The nanobody covered a surface made of a strand near the target's C-terminus, an acidic strand and loop beside it, and part of a helix with the loop that follows. The target was an ATP-dependent 26S proteasome regulatory subunit from Methanosarcinaceae, or possibly one domain of it.

Target sequence: MTKAGLWMRKRALIDTEPSITDEKAVEILKEFMSSQPPIGEEKASTVKVLSSSLVWKEDNEDKTRLAWWIRFIDSSFERDDSLPASVLIDAHSGEMLLFDYSRN

Starting nanobody sequence: QVQLQESGGGLVQAGGSLRLSCAASGRTFSDYAMGWFRQAPGKEREFVATVVRNSPIAVYADFVKGRFTLSRDNAKNMVYLQMNSLKPEDTAVYYCGALKRDSYALTASFYDYWGQGTQVTVSS

Structure prediction before any mutation:
């Protein structure tokens, strides 16, 4: 491994490493859901995570963010016709970016 | 594209109520997710509440604690923010924002269009 190659690998690892785990991101999601009156603490406690992935997301100000993309369901999702909900949470700050939750 | 105009701000005593309105003009208002943000002097724009086009259910910032209610009227191209039990820390310029997306957007940098804002001042 060349000196330049090692340096590039270290920079790539630092640039792509989240500051929070997907487990912490799920906690942030549940706390947010618990505080929403139409959802509430009971539904939030029933969250089942289907997947979590690191993705790059560009905002409208040309800033690119590393984010946890979490796909999930809760007790309000019917088995037969439900598309899962999802959330994007900034993988460094824990900021809620986008929340796709259109099921009652 | 859509143009937004906020109104309904003013001076109110702590514990009081205000109703903010956001009038939208332009095509296809019903295609937009709508949100309210606020900005106090020296601070960044802070999420308050948002609603998507395909659900009447709004989501709120934690500090709202049931005091504010967001609603939309697609027939009138209006979005409302009913603010009750106002506190001095609610003092800010309130902005209405819009974007074409079916997801709730809780970060201001994801919004495409903004109004000029309306001042809310809550005296102690």
């Amino acid at each position: 491994m060349t000196k330049a190659g090692l340096w590039m690998r270290k920079r790539a690892l630092i640039d792509t490493e989240p500051s929070i785990t997907d487990e912490k991101a799920v906690e942030i999601l549940k706390e947010f859901m618990s505080s929403q009156p139409p959802i509430g603490e009971e539904k939030a406690s029933t969250v089942k995570v289907l997947s979590s992935s690191l993705v790059w997301k560009e905002d409208n100000e040309d800033k690119t963010r590393l984010a946890w993309w979490i796909r999930f369901i809760d007790s309000s999702f019917e088995r037969d016709d439900s598309l899962p909900a999802s959330v994007l949470i900034d993988a460094h700050s824990g900021e809620m970016l986008l929340f796709d939750y259109s099921r009652n | 594209q859509v143009q937004l105009q906020e109104s309904g701000g003013g001076l109110v005593q702590a514990g009081g109520s205000l109703r903010l309105s956001c009038a939208a003009s332009g095509r296809t208002f019903s295609d937009y997710a709508m949100g309210w943000f606020r900005q106090a002097p020296g601070k960044e724009r802070e999420f308050v509440a948002t609603v998507v086009r395909n659900s009447p259910i709004a989501v709120y910032a934690d500090f709202v604690k049931g005091r504010f209610t967001l609603s939309r009227d697609n027939a009138k191209n209006m979005v409302y923010l009913q603010m009750n039990s106002l506190k001095p820390e609610d003092t800010a310029v309130y902005y209405c924002g819009a974007l074409k997306r079916d997801s709730y957007a809780l970060t201001a940098s994801f919004y495409d269009y903004w109004g000029q804002g309306t001042q809310v001042t809550v005296s102690s």

Residues are numbered sequentially along each chain, not by an antibody scheme. All structures were modelled, and every effect on binding comes from a computed assessment of the interface rather than from an experiment.

At the outset, the binder's CDR3 ran along target residues Glu95 to Asp100 and reached across to Lys57, Asp59, Asn60 and Glu61. CDR2 lay against the target's Phe32, Gln36, Pro38 and Phe99. Each variant was compared with the parent sequence, meaning the best design up to that point. Mutations always refer to the binder.

The first variant combined R101K and S109D in CDR3, and it scored below the parent sequence. Lys101, like the arginine, touched the target's Leu98 and sat near the positive Lys57. Ser109 had hydrogen bonded to the target's Asp59 and Arg65. Asp109 formed a salt bridge with Arg65 but brought a negative charge close to Asp59 and Glu61, a repulsion that may have outweighed it.

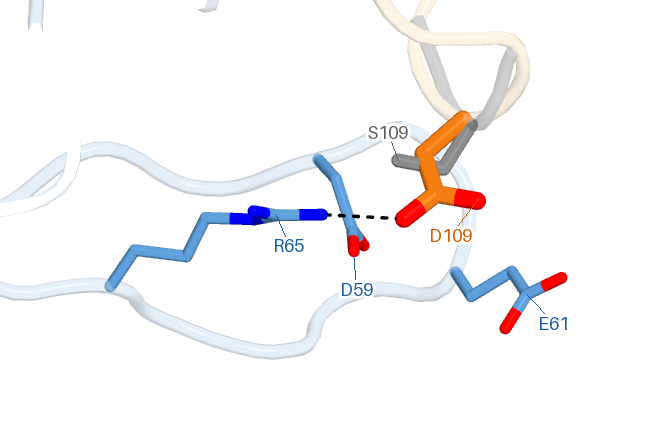
S109D is shown with the old side chain in gray, the new one in orange, and target residues Asp59, Glu61 and Arg65 in blue. Each close-up shows one of several predicted models, with close polar atoms joined by dashes; some don't hold up in repeat predictions, and the text doesn't count them.

V59A with F110L gave a predicted loss. In CDR2, Val59 had rested against the target's Phe32, Gln36 and Phe99, whereas alanine only grazed Phe32 and Gln36. In CDR3, Leu110 kept most of the phenylalanine's contacts but no longer reached the target's Lys57. Both mutations removed nonpolar surface, and either could have been responsible.

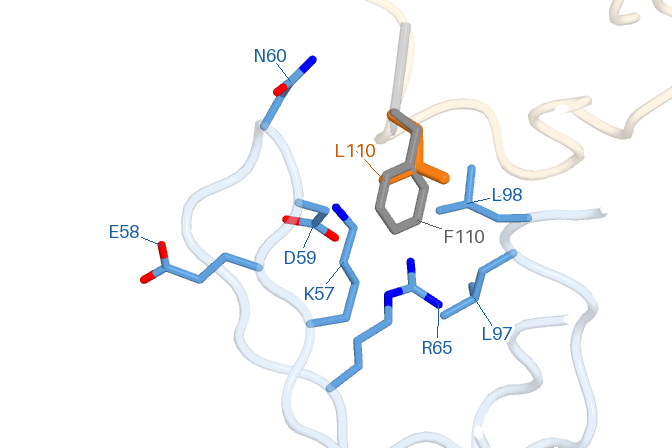
F110L is shown with target residues including Lys57, Asp59, Leu97 and Leu98.

For L106P with S109T, the predicted effect was strongly negative. Thr109 reproduced the serine's contacts, which points toward position 106. There, leucine had touched the target's Phe32 and Met96 and made a main-chain hydrogen bond with Leu97. Proline, which has no amide hydrogen to donate, lost that bond along with the Phe32 contact.

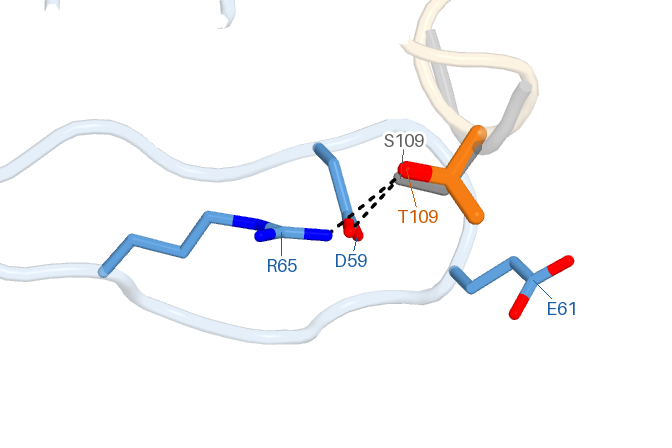
S109T is shown beside the target's Asp59, Glu61 and Arg65.

P56N and T107I together increased predicted affinity, and this variant became the parent sequence. Neither residue at CDR2 position 56 made steady contact with the target. In CDR3, Ile107 gave up the threonine's hydrogen bonds to the target's Glu95 and Met96 backbone but still lay against Glu95 and Leu97, while the binder's Ser109 lost its bond to Arg65. The contacts did not explain the gain, although isoleucine may suit a nonpolar neighbor such as Leu97.

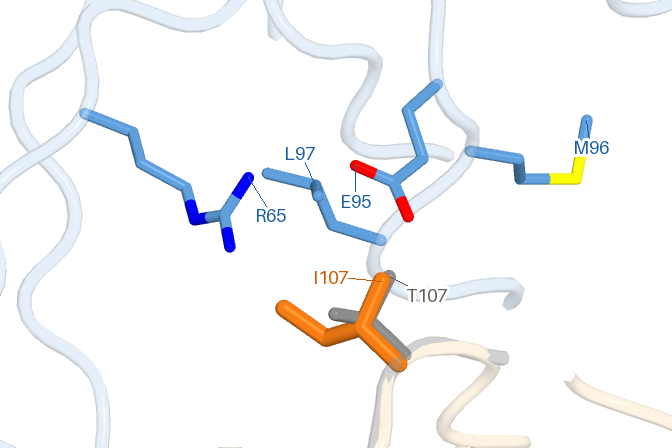
T107I is shown with the target's Arg65, Glu95, Met96 and Leu97.

With L106F alone, the nanobody was predicted to bind more tightly, and the mutation was carried forward. Phenylalanine preserved the leucine's contacts with the target's Phe32 and Met96 and its main-chain bond to Leu97, and added packing against Leu97, Leu98 and Phe99. The larger ring probably filled this hydrophobic patch more completely. Nearby, the binder's Ser103 went from simply touching the target's Asp100 to hydrogen bonding with it.

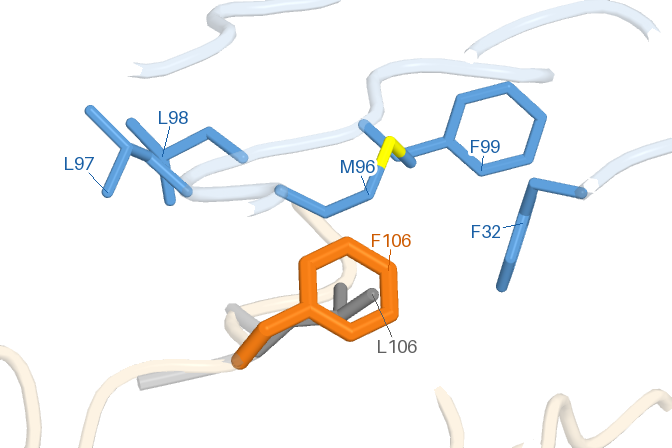
L106F is shown among the target's Phe32, Met96, Leu97, Leu98 and Phe99.

The CDR2 pair V52I and N54S produced a predicted gain, and both entered the parent sequence. Neither position had been in steady contact before. Ile52 now brushed the target's Tyr101 and Ser102, and Ser54 hydrogen bonded to Ser102. The binder's Ser55 also gained bonds to the target's Arg103 backbone and Asn104, and its Arg101 formed a salt bridge with Asp100. Together the mutations appeared to settle CDR2 against the target's C-terminal tail.

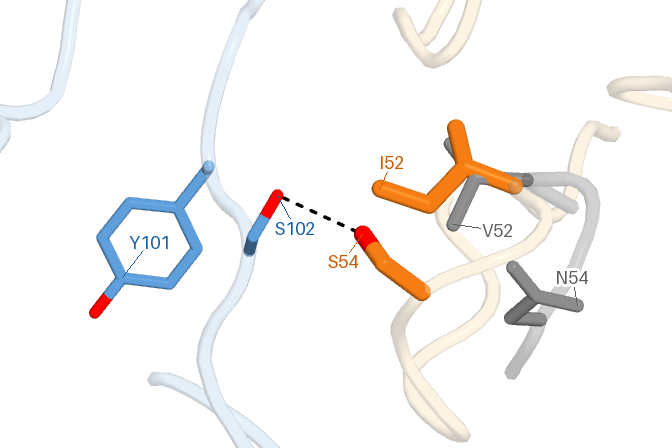
N54S and V52I are shown next to the target's Tyr101 and Ser102.

N56P and F106L restored two starting residues, and predicted affinity decreased. Asn56 had by then acquired a backbone hydrogen bond to the target's Asn104, which proline did not make. Leu106 lost the ring's packing against the target's Leu97, Leu98 and Phe99. The binder's Ser54 and Ser55 also let go of Ser102 and Arg103, so both the hydrophobic patch and the tail seemed less well held.

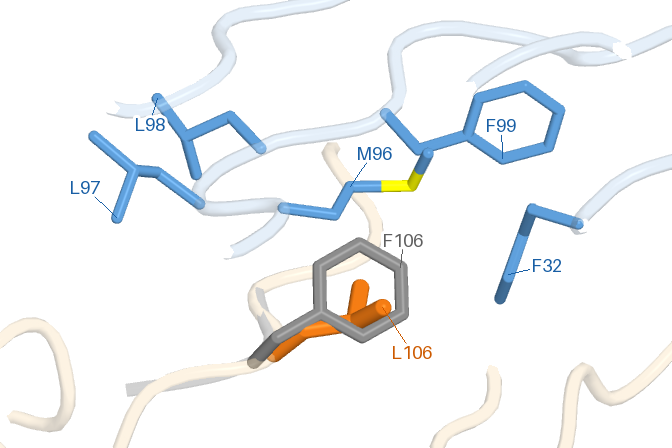
F106L is shown with the target's Phe32 and Met96 through Phe99.

The variant carrying Y104I and I107M scored far below the parent sequence. Ile104 kept the tyrosine's main-chain bond and side-chain contact with the target's Phe99 but lost its contact with Tyr101. Met107 still touched the target's Leu97 and also reached Arg65. The binder's Ser55 lost its bonds to the tail, suggesting that the aromatic ring at 104 helped support that region, though the methionine may have contributed too.

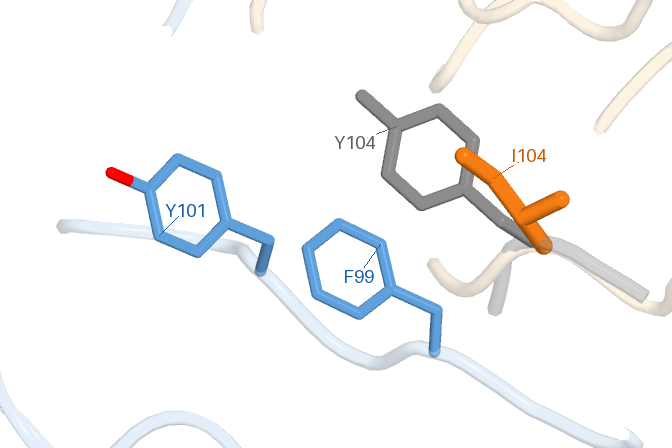
Y104I is shown against the target's Phe99 and Tyr101.

F110I left predicted affinity essentially unchanged, and the parent sequence kept its phenylalanine. Isoleucine gave up packing against the target's Lys57 and Asp59, retained Leu97 and the backbone bond to Asn60, and picked up Leu98. An aromatic ring therefore seemed dispensable here when another hydrophobic side chain could offer compensating contact.

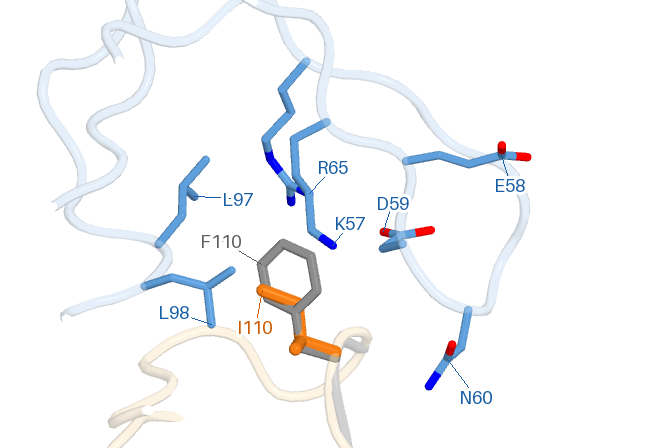
F110I is shown with target residues including Lys57, Asp59, Asn60, Leu97 and Leu98.

Y104P caused a large predicted loss. The model could not place this variant reliably, so its contacts were unknown. Tyr104 had paired with the backbone of the target's Phe99 and leaned on Phe99 and Tyr101. Proline removes both the aromatic ring and the amide hydrogen, and it probably disrupted this strand-like pairing.

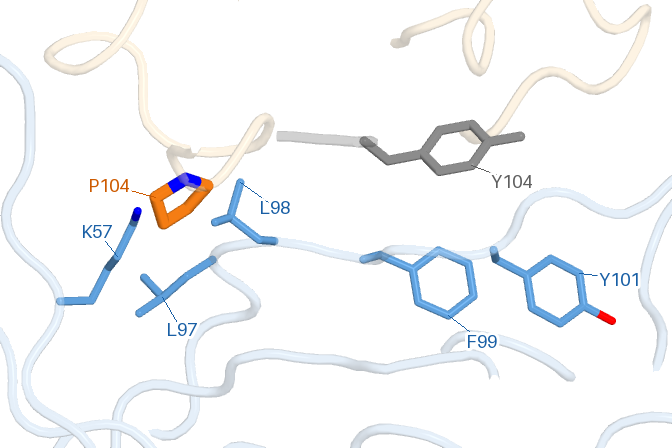
Y104P is laid onto the earlier design's pose, near target residues including Leu98, Phe99 and Tyr101.

When F106L was paired with F110Y, predicted affinity decreased sharply. Leu106 again touched only the target's Phe32 and Met96 with its side chain, and the binder's Ser54 and Ser55 lost their bonds to the tail. Tyr110 kept the phenylalanine's contacts and added the target's Leu98. Its hydroxyl found no hydrogen-bond partner and may have been costly to bury, but the contacts did not clearly account for the size of the drop.

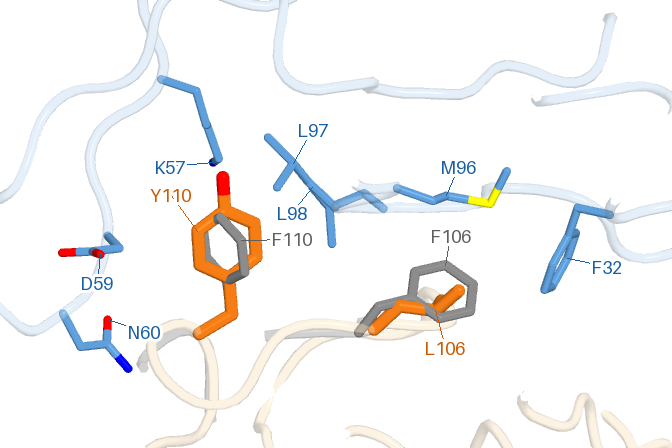
F110Y and F106L are shown with target residues including Phe32, Lys57, Asp59, Met96 and Leu97.

S55R with F106Q had a strongly negative predicted effect, and no trustworthy binding arrangement emerged. In the parent sequence, the small Ser55 had bonded to the target's Arg103 backbone and Asn104, while Phe106 had occupied the hydrophobic patch. A long, positive arginine near Arg103 and a polar glutamine in that patch were both plausible liabilities, but they could not be separated.

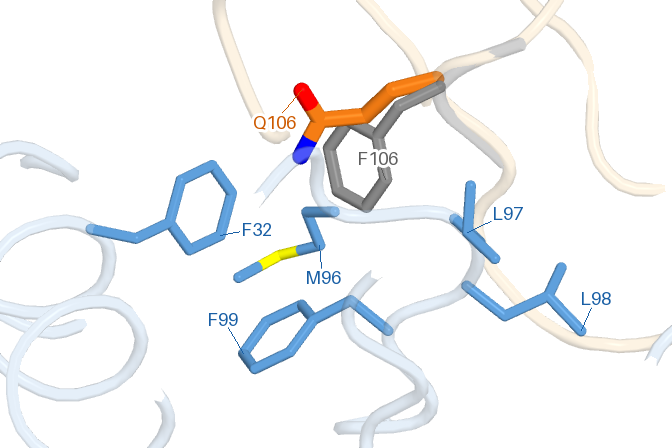
F106Q is shown with the target's Phe32, Met96, Leu97, Leu98 and Phe99.

The I57W and Y104S variant was predicted to bind much more weakly. In CDR2, Ile57 had touched the target's Pro38 and Asn104, whereas tryptophan touched Pro38, Ile39 and Tyr101. Ser104 kept the main-chain bond to the target's Phe99 but lost the tyrosine's packing against Phe99 and Tyr101. The binder also lost its Ser55 bonds and Arg101 salt bridge. The bulkier residue at 57 apparently could not make up for the missing ring, and may itself have disturbed the tail.

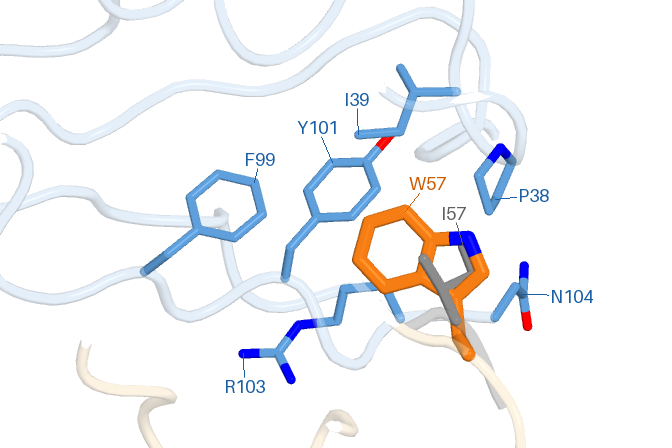
I57W is shown with target residues including Pro38, Ile39, Tyr101 and Asn104.

Combining S54L with F110M led to a predicted loss. Leucine had no hydroxyl to bond with the target's Ser102 and made only glancing contact, and the binder's Ser55 and Ile57 lost their hold on the tail. Met110 stayed against the target's Lys57 and Asp59 but left Leu97. Since position 110 had tolerated isoleucine, the serine's removal was the likelier cause, although methionine lacked isoleucine's contacts with the target's leucines.

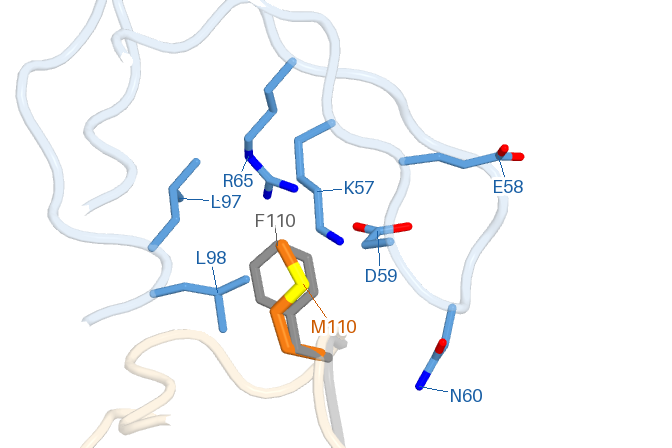
F110M is shown with target residues including Lys57, Asp59, Asn60 and Leu97.

R101W together with D112H scored well below the parent sequence. His112 maintained the aspartate's hydrogen bond to the target's Asn60. Trp101, however, made no lasting contact, so the salt bridge to the target's Asp100 disappeared, and the binder's Ser55 also lost its bond to Asn104. The salt bridge may have been worth more than relief from the like charge of the target's Lys57.

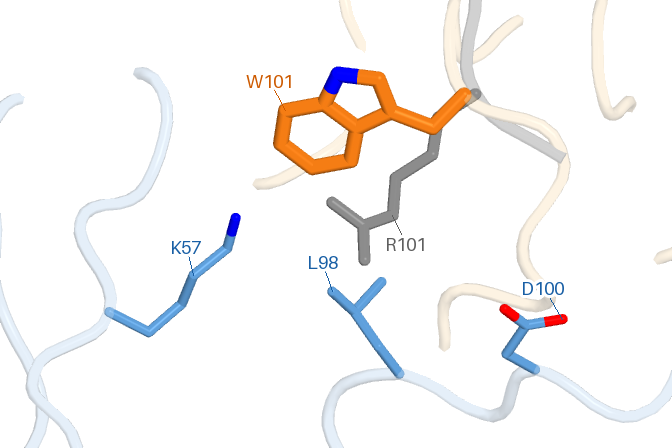
R101W is shown near the target's Lys57, Leu98 and Asp100.

For S54F with F106L, the predicted effect was negative. Phe54 lost the serine's bond to the target's Ser102 and found no stable contact in its place, while Leu106 again covered less of the hydrophobic patch. The binder's Arg101 salt bridge was lost as well. As with Leu54, a larger nonpolar side chain seemed to offer little beside the polar tail, though F106L alone could explain a loss.

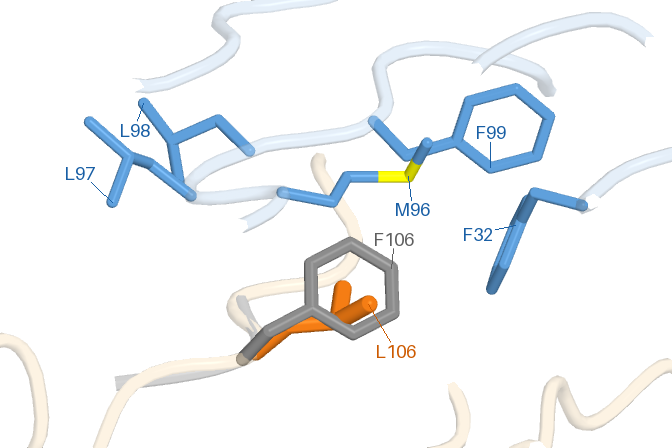
F106L is shown beside the target's Phe32, Met96, Leu97, Leu98 and Phe99.

D102S and Y111P, both in CDR3, brought a large predicted loss and left the binding geometry uncertain. Asp102 had only skimmed the target's Asp100 and Ser102, whereas Tyr111 had made a backbone hydrogen bond to Asn60. Proline may have broken that bond or distorted the loop, but a role for Asp102 could not be excluded.

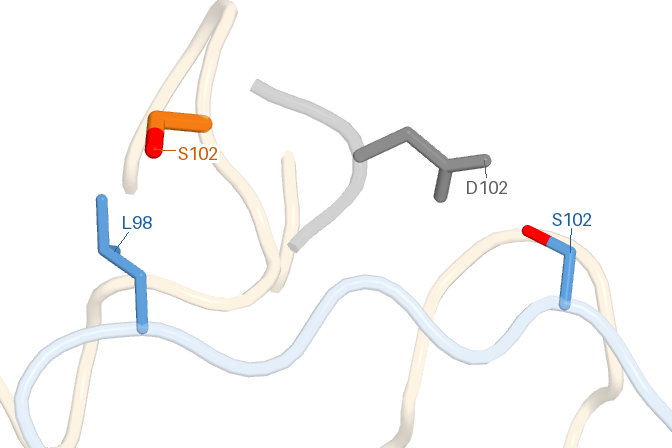
D102S is laid onto the earlier design's pose, with the target's Leu98 and Ser102.

With K100R and F106L, the design was predicted to bind more weakly. Neither lysine nor arginine at CDR3 position 100 made steady contact with the target. Leu106 once more gave up packing against the target's Leu97, Leu98 and Phe99, and several contacts with the tail fell away. The leucine was the probable cause, consistent with the earlier gain from L106F alone.

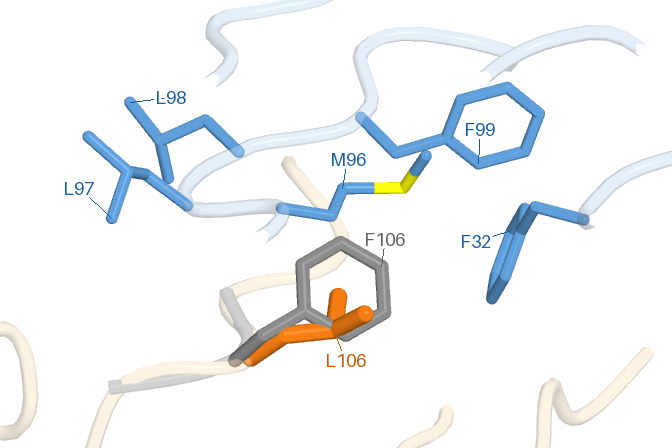
F106L is shown in the context of the target's Phe32 and Met96 through Phe99.

A105M with F106Q lowered predicted affinity greatly. Met105 made firmer contact with the target's Leu98 than alanine had. Gln106 kept the main-chain bond to the target's Leu97 and touched Phe32 and Met96, but lost the ring's other packing, and the binder's Phe110 also came away from Leu97. Placing a polar amide among hydrophobic residues probably cost more than the methionine could return.

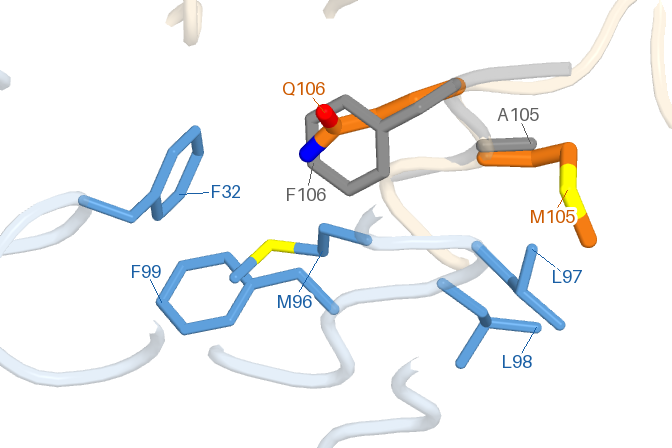
F106Q and A105M are shown with the target's Phe32, Met96, Leu97, Leu98 and Phe99.

The best design overall was the parent sequence carrying V52I, N54S, P56N, L106F and T107I. It scored far above the starting nanobody, and its interface was predicted with confidence.

Final nanobody sequence: QVQLQESGGGLVQAGGSLRLSCAASGRTFSDYAMGWFRQAPGKEREFVATVIRSSNIAVYADFVKGRFTLSRDNAKNMVYLQMNSLKPEDTAVYYCGALKRDSYAFIASFYDYWGQGTQVTVSS

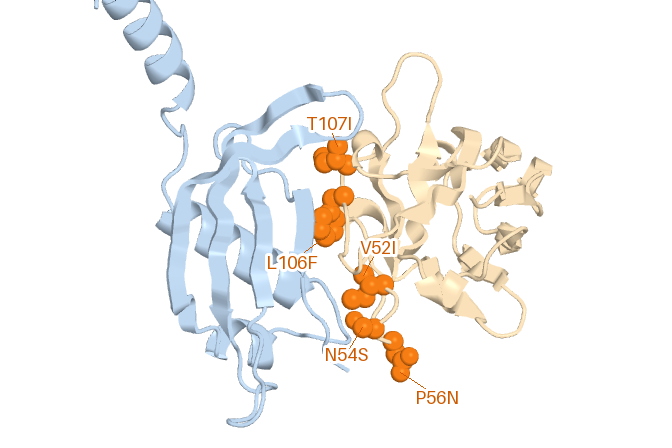
The whole final complex is shown with the target in pale blue, the binder in pale orange, and the side chains that differ from the start as orange spheres.

Against this target, the predictions favored a CDR3 whose backbone paired with the target's Leu97 and Phe99 and bonded to Asn60. The clearest side-chain preference was phenylalanine at binder position 106, filling the patch formed by the target's Phe32 and Met96 through Phe99. Tyrosine at 104, against the target's Phe99 and Tyr101, also appeared important. Hydrophobic residues suited binder positions 57, 59, 107 and 110, with phenylalanine and isoleucine about equal at 110.

Around that core, the predictions favored small hydrogen-bonding residues: Ser54, Ser55 and Asn56 facing the target's tail, and Ser109 facing its acidic loop. Arg101 supplied a positive partner for the target's Asp100. These preferences were less certain because they came from paired mutations.

The predictions argued against proline at binder positions 104, 106 and 111, a smaller or polar residue at 106, and loss of the ring at 104. With less certainty, they also disfavored bulky side chains at 54 and 55 and a negative charge at 109.